# Side chains at the interface of a DUF2154 minibinder

The target is a DUF2154 domain-containing protein from a Saprospiraceae bacterium.

Target sequence: MVGNFEIEARHANISLHDIVGNYTVNANYGTVNLWAGKGLIDLNITANKADVNLFNIDPNTHQQQLYVKYGKLSIPNGWQFKFVENTSTLKHVTFKPNQEYFANITINVAFGDLAISGKK

Starting binder: DDDDDVFRVRIRFGDFEIELVLRRDRIEVRVKDAPAGIRVEITAVDDSTVDVRIRFPGLRARIDVTVPLLN

Structure prediction before any mutation:
Amino acid sequence: MVGNFEIEARHANISLHDIVGNYTVNANYGTVNLWAGKGLIDLNITANKADVNLFNIDPNTHQQQLYVKYGKLSIPNGWQFKFVENTSTLKHVTFKPNQEYFANITINVAFGDLAISGKK
Amino acid sequence: DDDDDVFRVRIRFGDFEIELVLRRDRIEVRVKDAPAGIRVEITAVDDSTVDVRIRFPGLRARIDVTVPLLN
């Protein structure tokens, strides 16, 4: 087991590089930038008045539950996200790989932007 | 003095905990049960910004925190 990280940040810009294992992040005021490593398992991010940018996400290994309130959601066009809700104030999208069970990514952002990009 | 306006980063890994808090003109670092080989590097980036880099033994993962200095 690679480890379980719990991170709480306020008024800080956090960059997480080549992460592996399980991560729980709670951020207020600031920015979270996260580059997924090959061993990333579960990722849970809650951000309030903070932006979240995820890089190197593998759409074949993780299902995703993404919530953005009063903010912008940017996701790759080629991924088949299901829009559960898409109003002017709330975006709730889900993504499931075609394969059986994977790790989970759950992101809640309020008053901030969420951007996700895949591995290259 | 205000908890909502104070920079604070807390990181937990197993029994290890590290907390970074900005107090007026300094960054306080509090460490609990640190395993050997944890490295914390603090670098001035410019007149208003300090980078704090935390490396964990046996992991490739790195955590970088950018802290604005009080003006």
């Amino acid at each position: 087991m690679v480890g379980n990280f719990e991170i709480e940040a306020r008024h800080a810009n956090i960059s997480l590089h080549d992460i592996v294992g399980n991560y729980t992040v709670n951020a207020n005021y600031g920015t979270v930038n996260l580059w997924a490593g090959k061993g990333l398992i579960d990722l849970n991010i809650t951000a309030n008045k903070a932006d979240v940018n995820l890089f190197n996400i593998d759409p074949n290994t993780h299902q995703q539950q993404l919530y953005v309130k009063y903010g912008k959601l940017s996701i790759p066009n080629g991924w088949q996200f299901k829009f559960v809700e898409n109003t002017s104030t709330l975006k709730h999208v889900t993504f499931k790989p075609n394969q059986e069970y994977f790790a989970n990514i759950t992101i809640n952002v309020a008053f901030g932007d969420l951007a996700i990009s895949g591995k290259k | 003095d205000d908890d909502d306006d104070v920079f604070r980063v807390r990181i937990r890994f197993g029994d290890f905990e590290i907390e970074l808090v900005l107090r007026r003109d300094r960054i306080e670092v509090r460490v609990k049960d640190a395993p050997a080989g944890i490295r914390v590097e603090i670098t001035a980036v410019d007149d208003s910004t300090v980078d704090v880099r935390i490396r964990f033994p046996g992991l490739r993962a790195r955590i970088d925190v950018t802290v604005p200095l009080l003006n």

All structures and binding outcomes here are computed predictions, not measurements.

## The binder's first and sixth strands

Would V9L/F13Y loosen the binder's grip? No, predicted grip stays about the same, so the starting design remains the reference, the best design so far. Binder L9 trades target A9 and I14 for I7. Binder F13 rests against target G3 and F5, whereas the more polar tyrosine only grazes M1, V2 and G3.

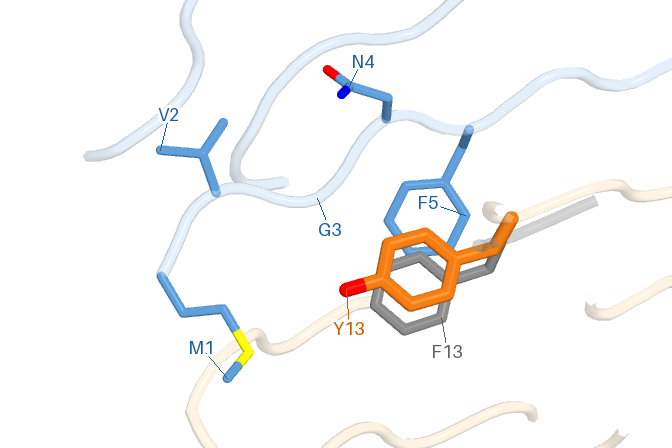
F13Y near target M1 to F5, with the old side chain gray, the new one orange and target residues blue. Here and below, any dashes link polar atoms that lie close in one sampled model; the text counts only contacts that most of the models share.

What is the binding outcome of F7Y/D64E? Predicted binding is impaired. In the reference, binder F7 lies against target H11 and A12, while D64 pairs backbones with S15 and hydrogen-bonds to H17. The variant cannot be placed reliably, so its contacts offer no explanation.

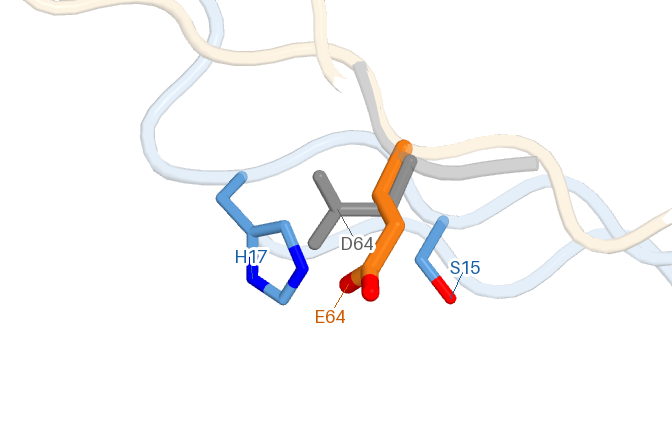
D64E beside target S15 and H17.

Does R8E/I11A improve or worsen binding? It is predicted to worsen it, leaving no dependable docking. Binder R8 pairs with target R10 through the backbone, which glutamate could also do. Alanine, however, lacks the bulk with which binder I11 covers target I7, a plausible cost.

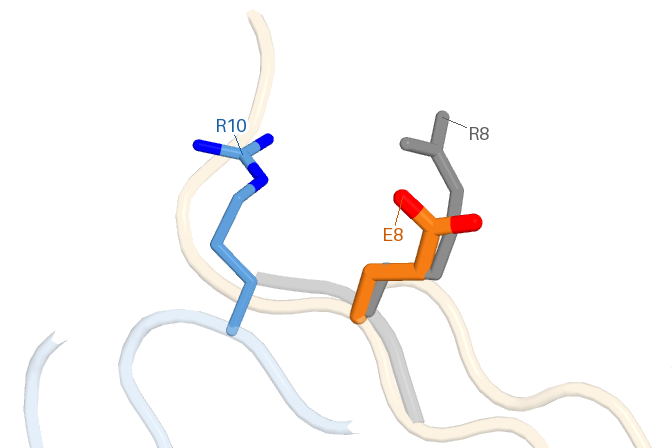
R8E beside target R10.

## The loop facing target F5, D18 and Y23

What effect does R8N/R60E/A61G have? The predicted effect is neutral. Binder N8 keeps the pairing with target R10 and adds a hydrogen bond to its backbone. The charge reversal at binder position 60 removes a salt bridge to target D18, and G61, like the alanine, makes only glancing contact. Gains and losses may cancel.

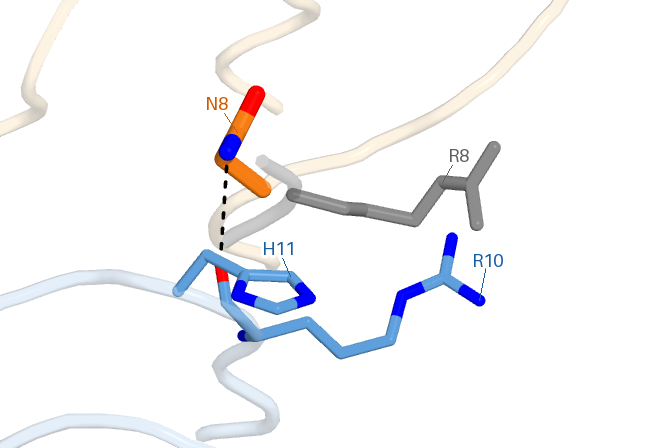
R8N beside target R10 and H11.

Say we build V9I/I11T/R60E/R62Q: gain, loss or no real change? A predicted loss, with no trustworthy placement. In the reference, binder V9 and I11 cover target A9, I14 and I7, R60 bridges to D18, and R62 holds H17. R60E was tolerated in the previous combination, which casts suspicion on the others, perhaps the polar threonine facing target I7.

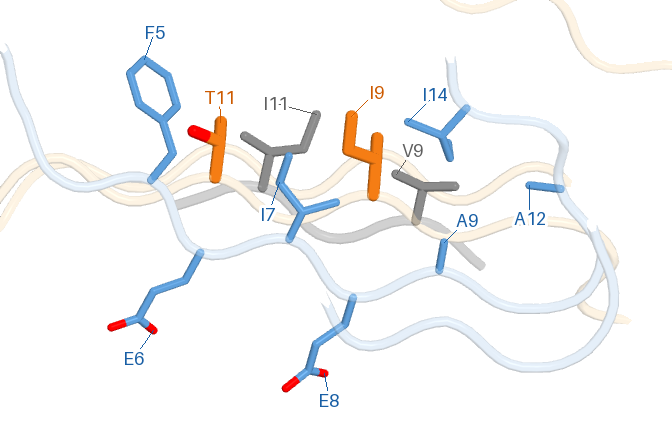
V9I/I11T near target I7, A9 and I14, with the variant laid onto the earlier design's pose.

Does F56M/A61M disrupt association? No, predicted association is strongly promoted, and this variant becomes the reference. Binder M61 reaches target F5, I19 and Y23, while M56 gives up the phenylalanine's contact with F5. A long, flexible, nonpolar side chain probably fills space that alanine leaves empty, although neither substitution is tested alone.

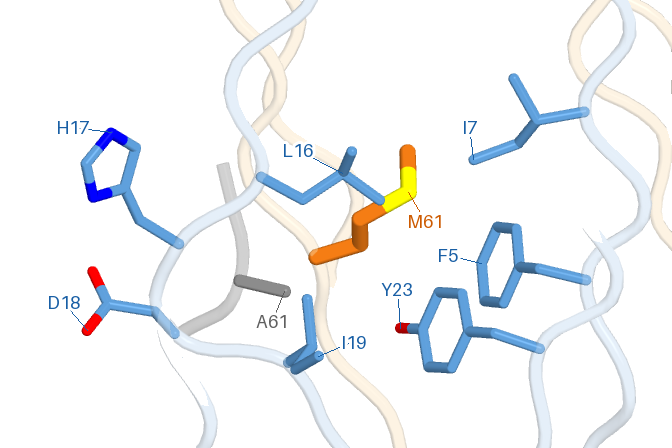
A61M among target F5, I19 and Y23.

Would V9L/M56F cost the binder its grip? Yes, predicted grip loosens greatly. Binder F56 regains target F5, but L9 only skims the A9 that valine rests on, and binder F13 and P68 lose target N4 and A12. Since V9L was tolerated earlier, the ring may compete with binder M61 for room around target F5.

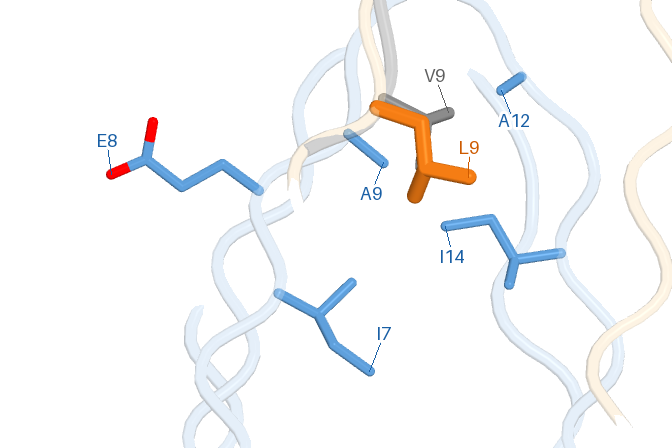
V9L near target I7, A9 and I14.

How does binding fare with D4K/F7M/I54M/M61D? It is predicted to be severely impaired. Binder D61 hydrogen-bonds to target Y23 but abandons the nonpolar contacts with F5 and I19, and a charge probably suits that patch poorly. Binder M54 also loses target F5, and K4 loses a backbone hydrogen bond to R10, while M7 keeps A12 and adds H11.

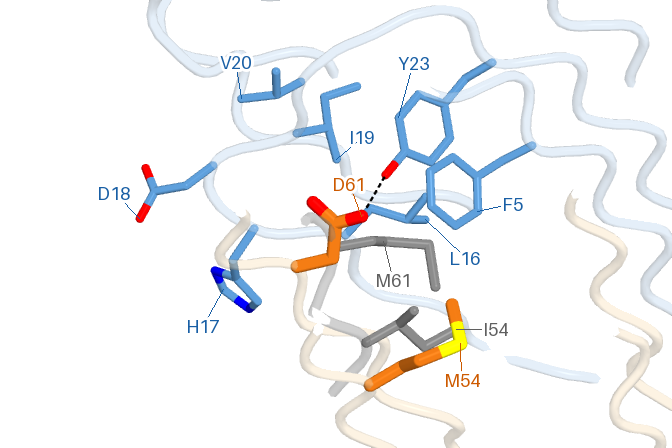
M61D/I54M near target F5, I19 and Y23.

## The paired strands and the chain ends

Is binding better or worse with D3N/D4Q/R8Y/I63H? Much worse in the prediction, with no reliable arrangement of the complex. Binder D3 has no lasting contact to lose, and D4 and R8 hold target R10 through backbone bonds. Binder I63 nestles among target I7, I14 and L16, so a polar histidine there is a likely culprit.

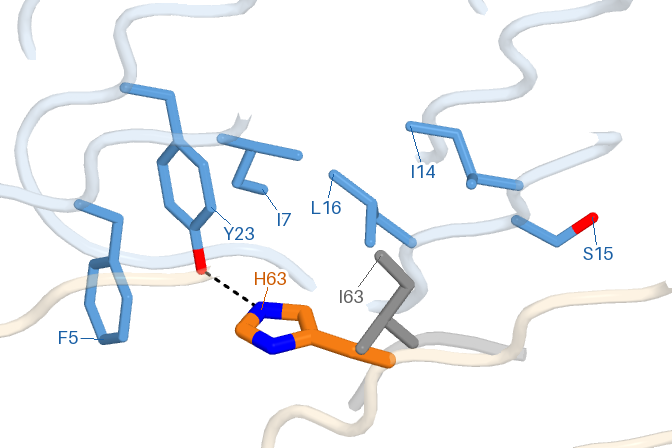
I63H among target I7, I14 and L16.

How does D3E/R12W/R60M/D64N affect binding? The predicted effect is very unfavourable, and the binder shifts. Binder W12 loses arginine's salt bridge to target E6 and pairs backbones with N4 instead, while V6 replaces R8 opposite target R10, suggesting a slipped strand. Binder M60 loses the hydrogen bonds around target D18 to Y23. Binder N64 keeps target S15, and E3 merely brushes R10.

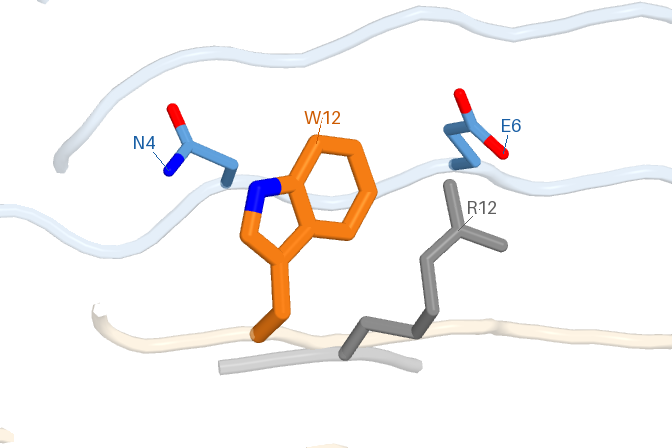
R12W beside target N4 and E6, with the old binder laid onto the new pose.

With F7A/R8D/P68T, should we expect a gain, a loss or little change? A predicted gain, making this the reference. The binder shifts: A7 touches target H11 rather than A12, and T68 pairs backbones with N13, using an amide hydrogen that proline lacks. Binder D8 keeps the pairing with target R10 and plausibly suits its positive charge. Binder I63 gains target F5 and Y23, though M61 loses Y23.

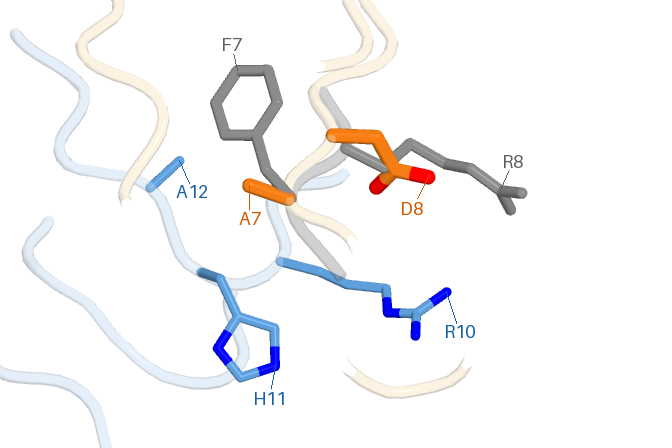
R8D/F7A beside target R10, H11 and A12.

Does R10K/R12K/D64R/L70T weaken association? Yes, predicted association suffers. All the substituted positions keep their backbone pairing, but binder K12 lacks arginine's salt bridges to target E6 and E8, and T70 loses leucine's contact with N13. Keeping the positive charge at binder position 12 may not replace arginine's reach and forked tip.

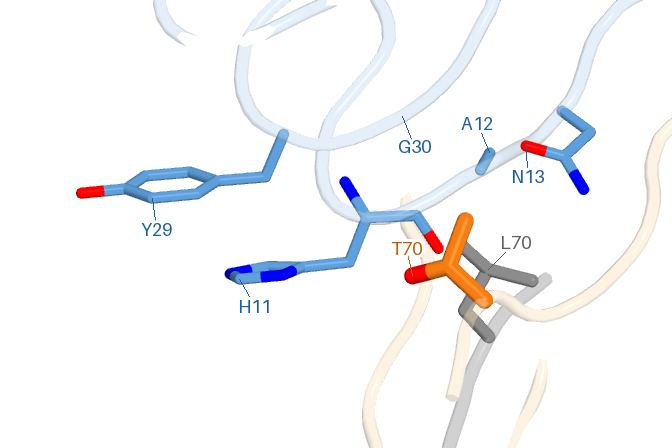
L70T near target H11, A12 and N13.

Would the D2P/V9L/D64E/L70P variant lose grip? No, predicted grip tightens, and it becomes the reference. The binder shifts, with E64 pairing with target S15 instead of H17. Binder L9 has only faint contacts, P70 keeps just target H11, and position 2 still has no lasting partner. The gain may come from binder D3, which now forms a salt bridge to target R10 and hydrogen bonds to H11 and Y29. V9L and D64E both appeared in losing variants, so context seems to matter.

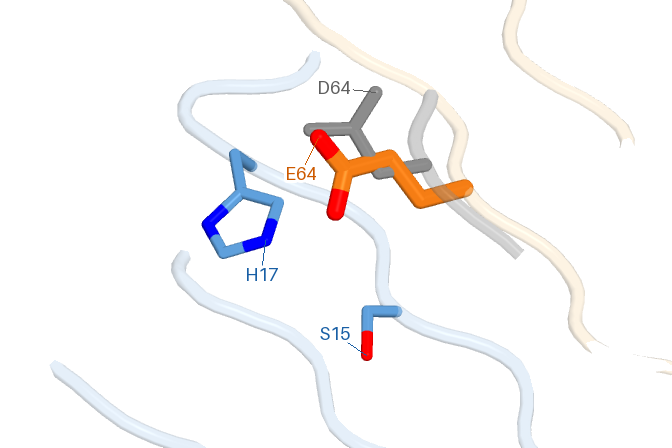
D64E beside target S15 and H17, with the old binder laid onto the new pose.

## The charged contacts and the residues beside them

What happens to binding with D8E/L59P/R62E/I63V? It is predicted to fall sharply. The longer binder E8 keeps its backbone pairing but loses aspartate's salt bridge to target R10. Binder E62 releases target H17, the shorter V63 no longer reaches L16, and P59 loses a faint touch on M1. Binder D3's bonds also vanish, so the blame cannot be narrowed down.

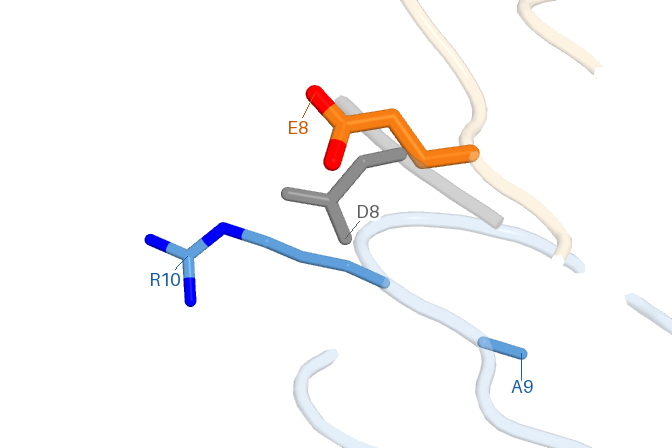
D8E beside target A9 and R10.

Does I11V/R30T help or harm binding? It is predicted to harm it greatly. Binder position 30 has no stable target contact with either residue. Valine, one carbon shorter than binder I11, keeps target I7 but loses F5, and binder D3's bonds disappear again. Lost nonpolar bulk would fit the earlier alanine and threonine results, though an indirect effect of R30T remains possible.

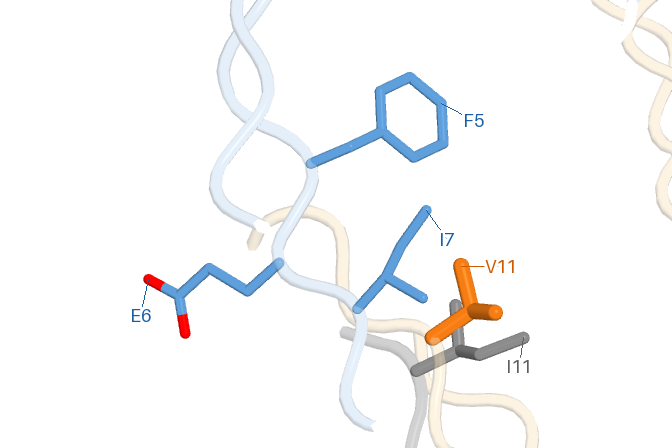
I11V beside target F5, E6 and I7.

What does R12L/I38L/E64Q do to binding? The prediction is strongly unfavourable. Binder L12 retains backbone pairing with target E6 but cannot form the salt bridge. Binder Q64 keeps target S15, and L38 loses a slight touch on M1. New nonpolar contacts elsewhere apparently fail to offset the missing bridge and the renewed loss of binder D3's bonds.

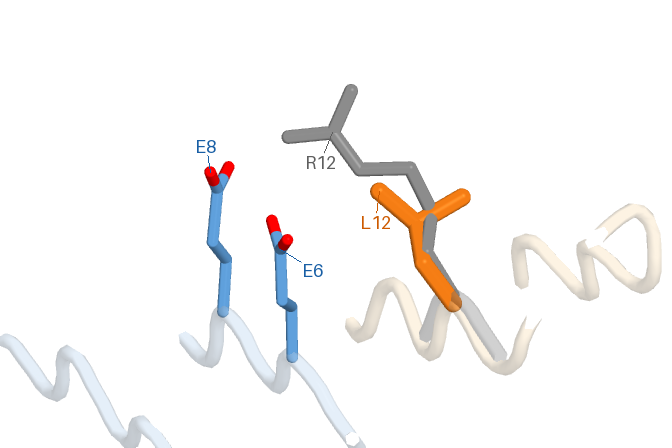
R12L beside target E6 and E8.

## The whole interface

The best design is the reference reached with D2P/V9L/D64E/L70P, which also carries F56M/A61M and F7A/R8D/P68T. It is predicted to bind far better than the start, with a confidently modelled interface.

Final binder: DPDDDVADLRIRFGDFEIELVLRRDRIEVRVKDAPAGIRVEITAVDDSTVDVRIRMPGLRMRIEVTVTLPN

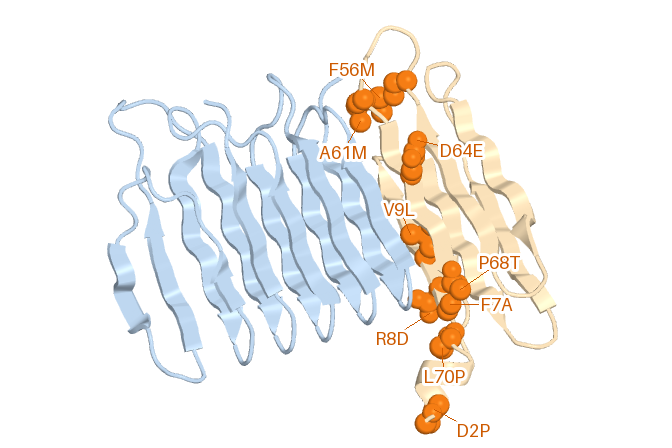
The final complex, with the target pale blue, the binder pale orange and side chains that differ from the start as orange spheres.

The predictions favour a binder that pairs backbones along two target strands: binder positions 8, 10 and 12 with target R10, E8 and E6, and positions 62, 64, 66 and 68 with H17, S15, N13 and H11.

Between these strands, they favour ample nonpolar side chains. Binder I11, F13, M56, M61 and I63 surround target F5, with I11 also covering I7, I63 covering L16, and V65 covering I14. Around that core, they favour arginine at binder positions 12, 60 and 62, facing target E6, D18 and H17, and aspartate at 3 and 8, facing target R10.

The predictions argue against shrinking binder I11, putting polar residues at 61 or 63, replacing R12, or restoring F56 alongside M61. Because substitutions always come in groups, each preference is an inference about its position.